Mutating a nanobody against phosphomethylpyrimidine kinase

The surface in question, on phosphomethylpyrimidine kinase from Nitrososphaerota, consisted of one face of a helix, two neighbouring strands and some adjoining loop residues. The binder was a nanobody, numbered here sequentially along its chain. All structures and binding effects were computed, and would need confirming by experiment.

The target, possibly a single domain of the enzyme: MNLLTIGGSDPSSGAGIQSDIKAFAEFDAYGLTVITAITGQNTTSFGMIEPVSQKILQNQLESITADFKIDGIKIGMVYNSQIIKTLYKQLKK

The starting nanobody: DVQLQASGGGSVQAGGSLRLSCVASQNISDFKAFGWYRQVPGSQRERVALIMYQIPFLAGSVEGRFTISRDNAKNSIYLQMNNLKPEDSAVYYCRALDGTAYWGQGTQVTVSS

Each step mutated the parent sequence, meaning the best nanobody up to that point, and was judged against it.

The first step changed tyrosine 53 to phenylalanine and leucine 58 to lysine, both in CDR2. The starting nanobody had no reliable pose, so neither had contacts to assign. The predicted effect was to leave binding about as it was. The pose remained uncertain, and the parent stayed.

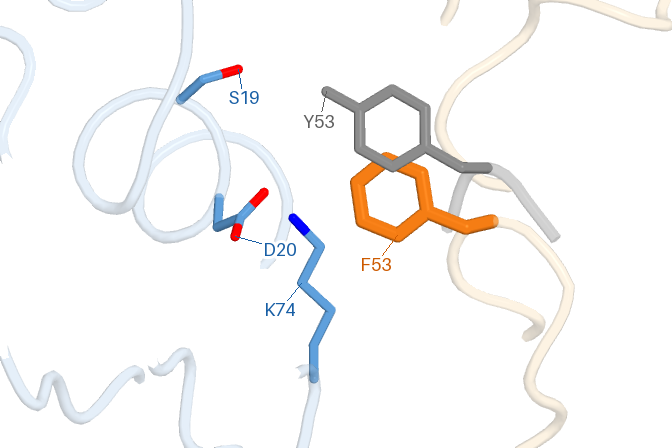
Tyrosine 53 to phenylalanine near target Ser19, Asp20 and Lys74, with the old side chain gray, the new one orange and target residues blue. The close-ups each come from a single predicted structure, whose polar contacts are dashed; a bond that most other predictions lack is treated as absent in the text.

Next, in the same unplaced loop, came tyrosine 53 to aspartate and phenylalanine 57 to glycine. In simulations this variant was predicted to bind less favorably than the parent. Losing two aromatic rings may have removed useful surface, but there was no dependable pose to check.

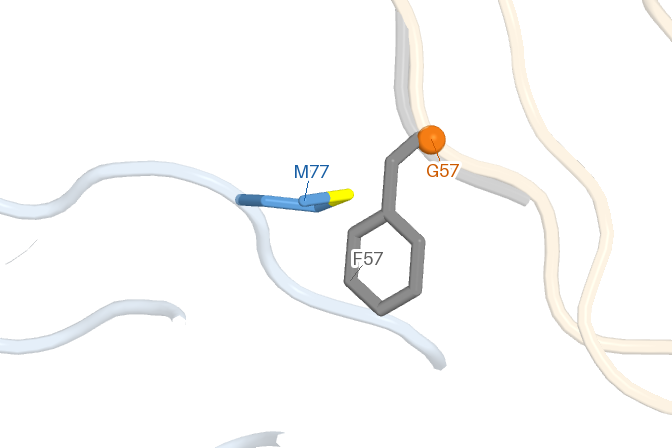
Phenylalanine 57 to glycine with target Met77, the old binder laid onto the new pose.

The following step took alanine 59 to threonine in CDR2 and arginine 95 to lysine in CDR3, again without known contacts. With these, the binder was predicted to hold the target far more firmly, and this became the parent. A defined pose appeared, in which Lys95 lay against target Glu26 and Phe27, forming a salt bridge to the glutamate and a hydrogen bond to its backbone. Thr59 made no consistent contact, so lysine looked the likelier cause, though it was not tested alone.

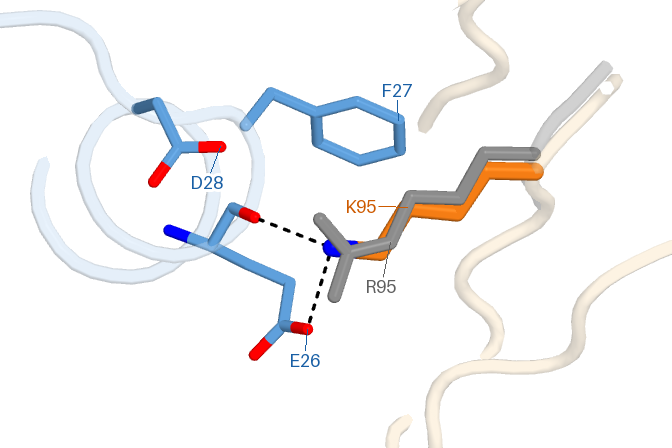
Arginine 95 to lysine beside target Glu26, Phe27 and Asp28.

Then phenylalanine 34, a CDR1 residue grazing target Phe27, went to leucine, and isoleucine 55, resting on target Lys74 in CDR2, to valine. The computed effect on binding was negligible, and neither was kept. Leu34 still grazed Phe27, Val55 only brushed Ile73 and Lys74, and the binder's Lys32 lost its salt bridge to target Asp20. Those contacts were apparently not decisive here.

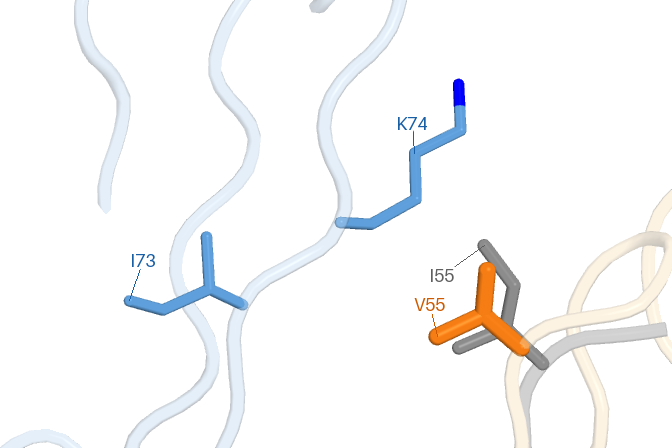
Isoleucine 55 to valine beside target Ile73 and Lys74.

Glycine 35 to proline was paired with leucine 50 to methionine. The CDR1 glycine had just reached target Phe27, while the CDR2 leucine packed against it. The variant was computed to bind far less favorably and had no reliable pose. Proline restricts the backbone and may have distorted it, though methionine could have contributed.

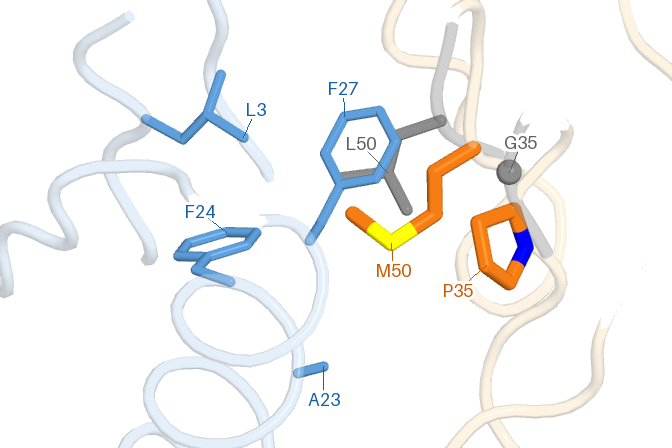
Leucine 50 to methionine and glycine 35 to proline, with target Leu3, Ala23, Phe24 and Phe27.

Another step changed leucine 50, on target Phe27, and isoleucine 55, on target Lys74, both to phenylalanine. The modelled binder held the target more firmly, and both were carried forward. Phe50 spanned target Leu3, Phe24 and Phe27, Phe55 stayed on Lys74, and the binder's Phe57 gained contact with Phe24. Fuller coverage of this hydrophobic patch probably outweighed the loss of a hydrogen bond from framework Tyr37 to the target's Phe27 backbone.

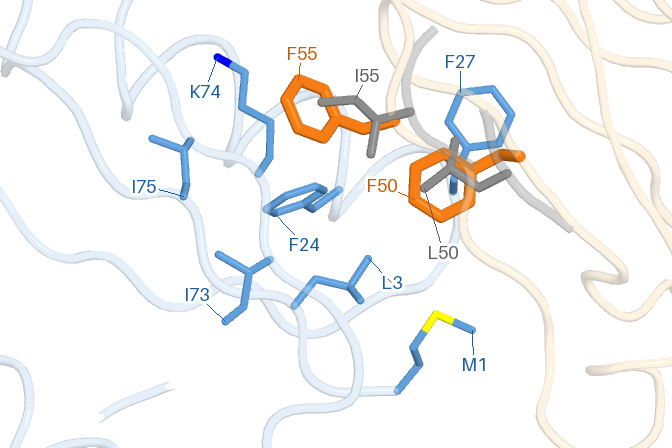
Leucine 50 and isoleucine 55 to phenylalanine, with target Leu3, Phe24, Phe27 and Lys74.

Phenylalanine 34, at the edge of target Phe27, then became methionine, and aspartate 98, a CDR3 residue without steady contact, became glutamine. Their predicted effect was to strengthen binding, giving a new parent. Neither residue gained contacts, although the binder's Phe55 now reached target Ile75. The contacts did not really explain the improvement.

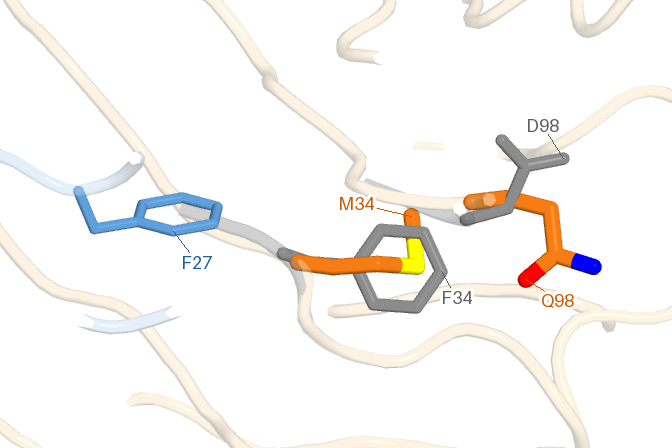
Phenylalanine 34 to methionine and aspartate 98 to glutamine, with target Phe27.

Next were phenylalanine 57 to tryptophan and leucine 97 to asparagine. The CDR2 ring had covered target Leu3, Phe24, Gly72 and Ile73, and the CDR3 leucine target Ala23, Glu26 and Phe27. From simulations of the complex, the variant was expected to bind less favorably. Trp57 traded Gly72 and Ile73 for Met1 and Lys74, Asn97 lost Ala23, and the binder's Phe55 left Ile75. Either the bulkier ring or the polar amide could have spoiled the fit.

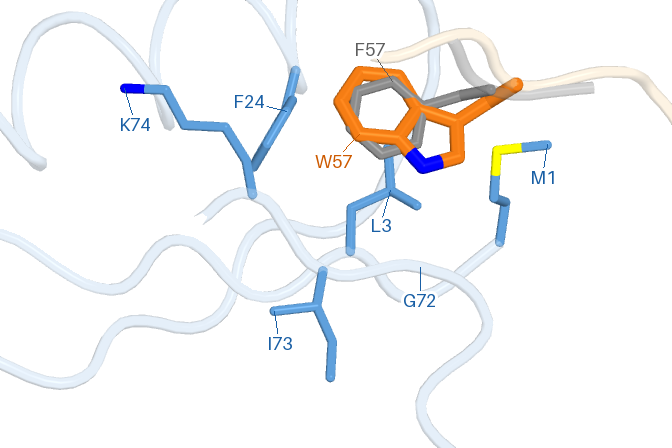
Phenylalanine 57 to tryptophan among target Met1, Leu3, Phe24 and Gly72 to Lys74.

Glycine 35, close to target Phe27, was changed to arginine, along with phenylalanine 55, on target Lys74 and Ile75, to leucine. The predicted hold was far weaker, with no trustworthy pose. Since position 55 had accepted aliphatic residues earlier, I suspected the long, charged arginine.

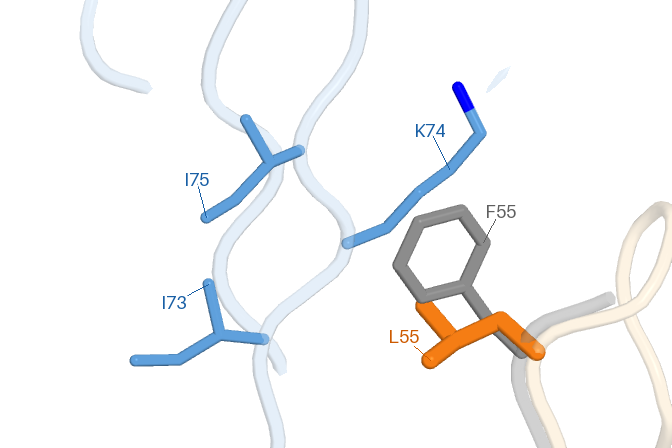
Phenylalanine 55 to leucine with target Ile73, Lys74 and Ile75, the variant laid onto the earlier pose.

Glycine 35 to tyrosine came with leucine 97 to tryptophan, at two positions bordering target Phe27, the leucine also touching Ala23 and Glu26. The computed effect was to weaken binding greatly. No reliable pose survived, perhaps because the added rings crowded the helix.

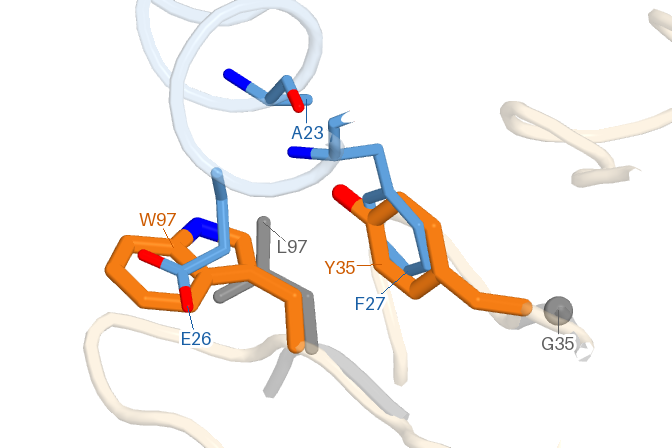
Leucine 97 to tryptophan and glycine 35 to tyrosine with target Ala23, Glu26 and Phe27, the variant laid onto the earlier pose.

Then phenylalanine 55 went to glutamate and phenylalanine 57 to leucine. Between them, these rings had covered target Leu3, Phe24 and Gly72 through Ile75. The modelled variant bound far less favorably. Glu55 formed a salt bridge with Lys74 and touched Gly76, while Leu57 reached only Ile73 and Lys74. An ion pair seemed poor compensation for the lost hydrophobic packing.

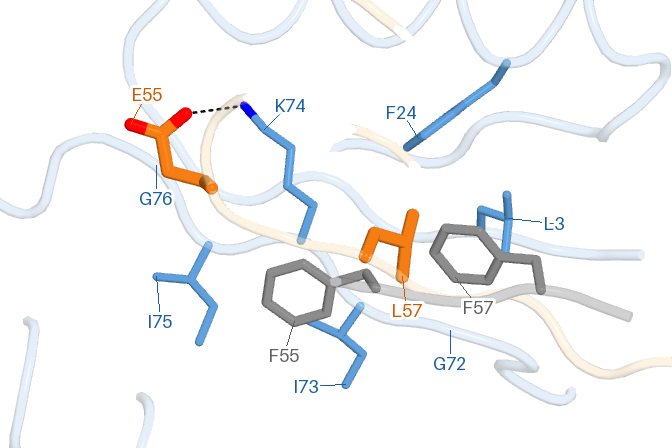
Phenylalanine 57 to leucine and phenylalanine 55 to glutamate with target Leu3, Phe24 and Gly72 to Gly76, the old binder laid onto the new pose.

Glycine 35 to tyrosine returned, now with phenylalanine 50 to isoleucine. The glycine had skimmed target Phe27, and the ring had bridged Leu3, Phe24 and Phe27. The binder was predicted to hold far less firmly, and its pose became uncertain. Crowding at 35, lost coverage at 50, or both could account for that.

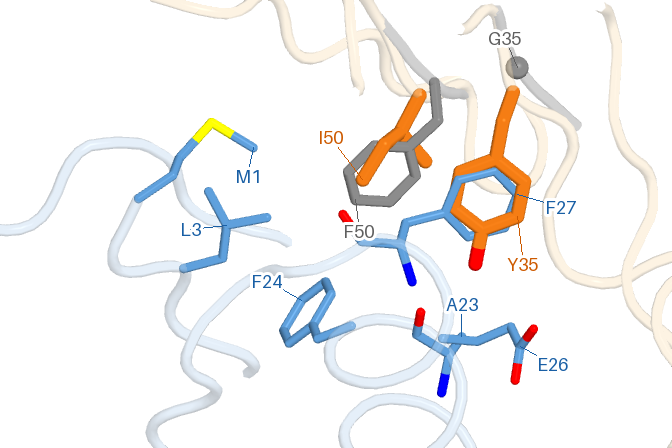
Phenylalanine 50 to isoleucine and glycine 35 to tyrosine with target Leu3, Phe24 and Phe27, the variant laid onto the earlier pose.

The next step changed phenylalanine 57, seated on target Leu3, Phe24, Gly72 and Ile73, to glutamine, and leucine 58, brushing target Met1, to methionine. The modelled effect was to weaken binding. Met58 still brushed Met1, and Gln57 reached only Met1 and Leu3. The binder's Phe55 left Ile75 for Leu3, Phe24 and Gly72, suggesting that one ring was partly doing the work of two.

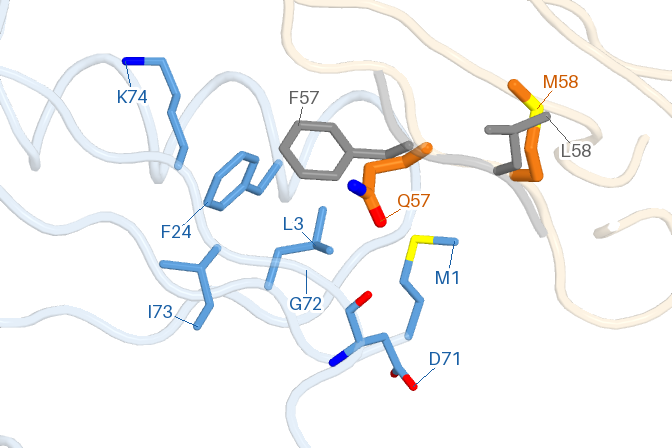
Phenylalanine 57 to glutamine and leucine 58 to methionine, with target Met1, Leu3, Phe24 and Gly72.

Methionine 34, grazing target Phe27, became tryptophan, while phenylalanine 50, on target Leu3, Phe24 and Phe27, reverted to leucine. Simulations predicted that this variant would bind less favorably. Trp34 added no contacts, Leu50 kept only Phe27, and the binder's Phe57 traded Phe24 for Met1. Uncovering Phe24 was the likely cost.

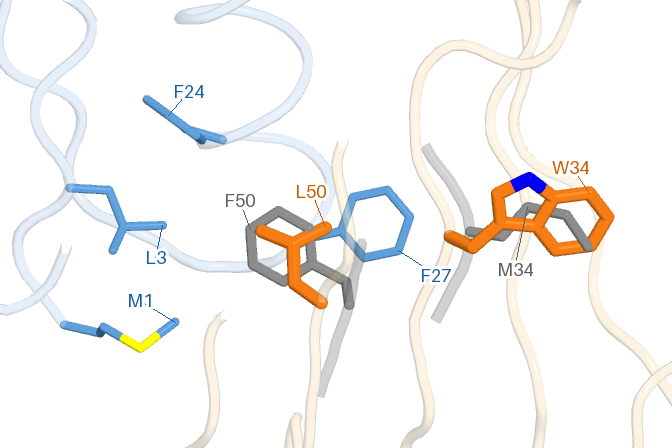
Phenylalanine 50 to leucine and methionine 34 to tryptophan, with target Met1, Leu3, Phe24 and Phe27.

Glycine 35 to valine accompanied leucine 58 to tyrosine, the old residues having lightly touched target Phe27 and Met1, respectively. The predicted grip was far weaker, without a dependable pose. Every replacement of Gly35 had ended this way, suggesting little room there, although each came with a second mutation.

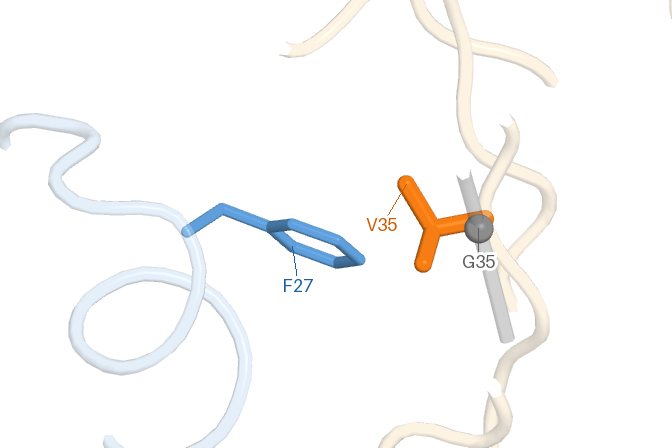
Glycine 35 to valine beside target Phe27.

Phenylalanine 50 to leucine was then combined with lysine 95 to arginine. The ring had covered target Leu3, Phe24 and Phe27, and the lysine had engaged Glu26 and Phe27. The computed effect was to weaken binding greatly. Leu50 again kept only Phe27, and the binder's Phe57 again left Phe24, while Arg95 reproduced the lysine's contacts. The larger drop than in the previous Leu50 variant hinted that arginine fitted less well, for reasons the contacts did not reveal.

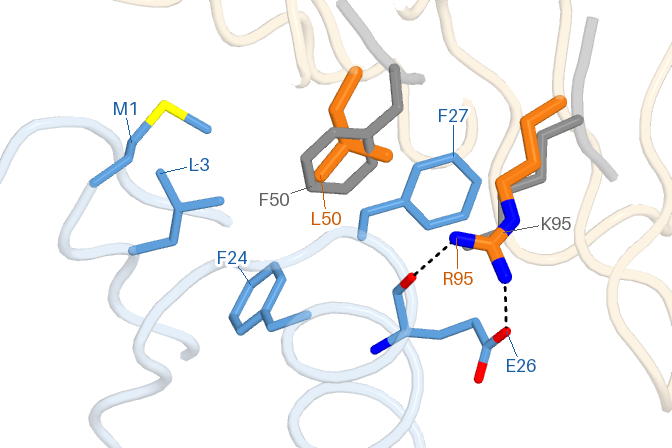
Lysine 95 to arginine and phenylalanine 50 to leucine, with target Leu3, Phe24, Glu26 and Phe27.

In CDR3, leucine 97, on target Ala23, Glu26 and Phe27, went to tyrosine, and alanine 101, on target Glu26, to glycine. The variant was predicted to bind about as favorably as the parent and was not kept. Tyr97 added target Lys22, whereas Gly101 scarcely reached Glu26, so a gain and a loss may have cancelled.

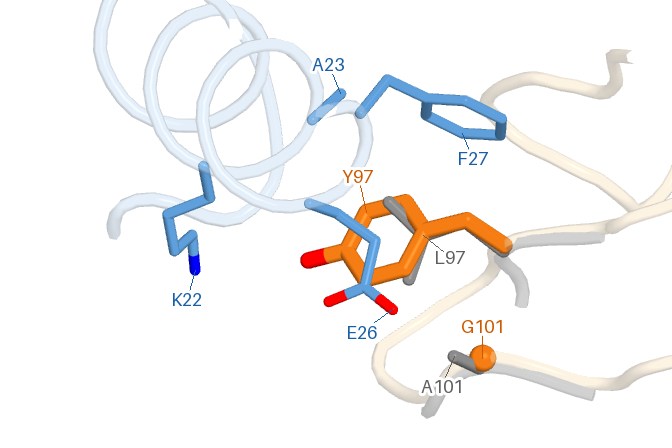
Leucine 97 to tyrosine and alanine 101 to glycine, with target Lys22, Ala23, Glu26 and Phe27.

The best design therefore carried Met34, Phe50, Phe55, Thr59, Lys95 and Gln98. It was predicted to bind far better than the start, with moderate confidence in its interface.

Its sequence: DVQLQASGGGSVQAGGSLRLSCVASQNISDFKAMGWYRQVPGSQRERVAFIMYQFPFLTGSVEGRFTISRDNAKNSIYLQMNNLKPEDSAVYYCKALQGTAYWGQGTQVTVSS

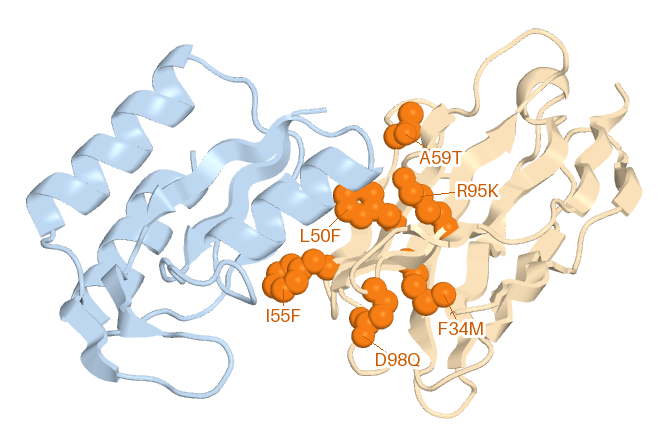
The final complex, target pale blue and binder pale orange, with side chains that differ from the start as orange spheres.

The predictions favored aromatic coverage of the target's hydrophobic patch. That meant phenylalanine at binder position 50 over Leu3, Phe24 and Phe27, at 57 over Leu3, Phe24, Gly72 and Ile73, and at 55 against Lys74 and Ile75. Along the helix they favored lysine at 95 paired with target Glu26, and leucine, or perhaps tyrosine, at 97 over target Ala23 and Phe27. The binder's unchanged Met52 added packing, while its Lys32, Tyr37 and Arg47 made polar contacts around target Ser19, Asp20, Phe27 and Asp28. Although the mutations were only ever paired, the predictions argued against replacing Gly35, shrinking the ring at 50, restoring arginine at 95, or putting polar side chains where the CDR2 rings met the target.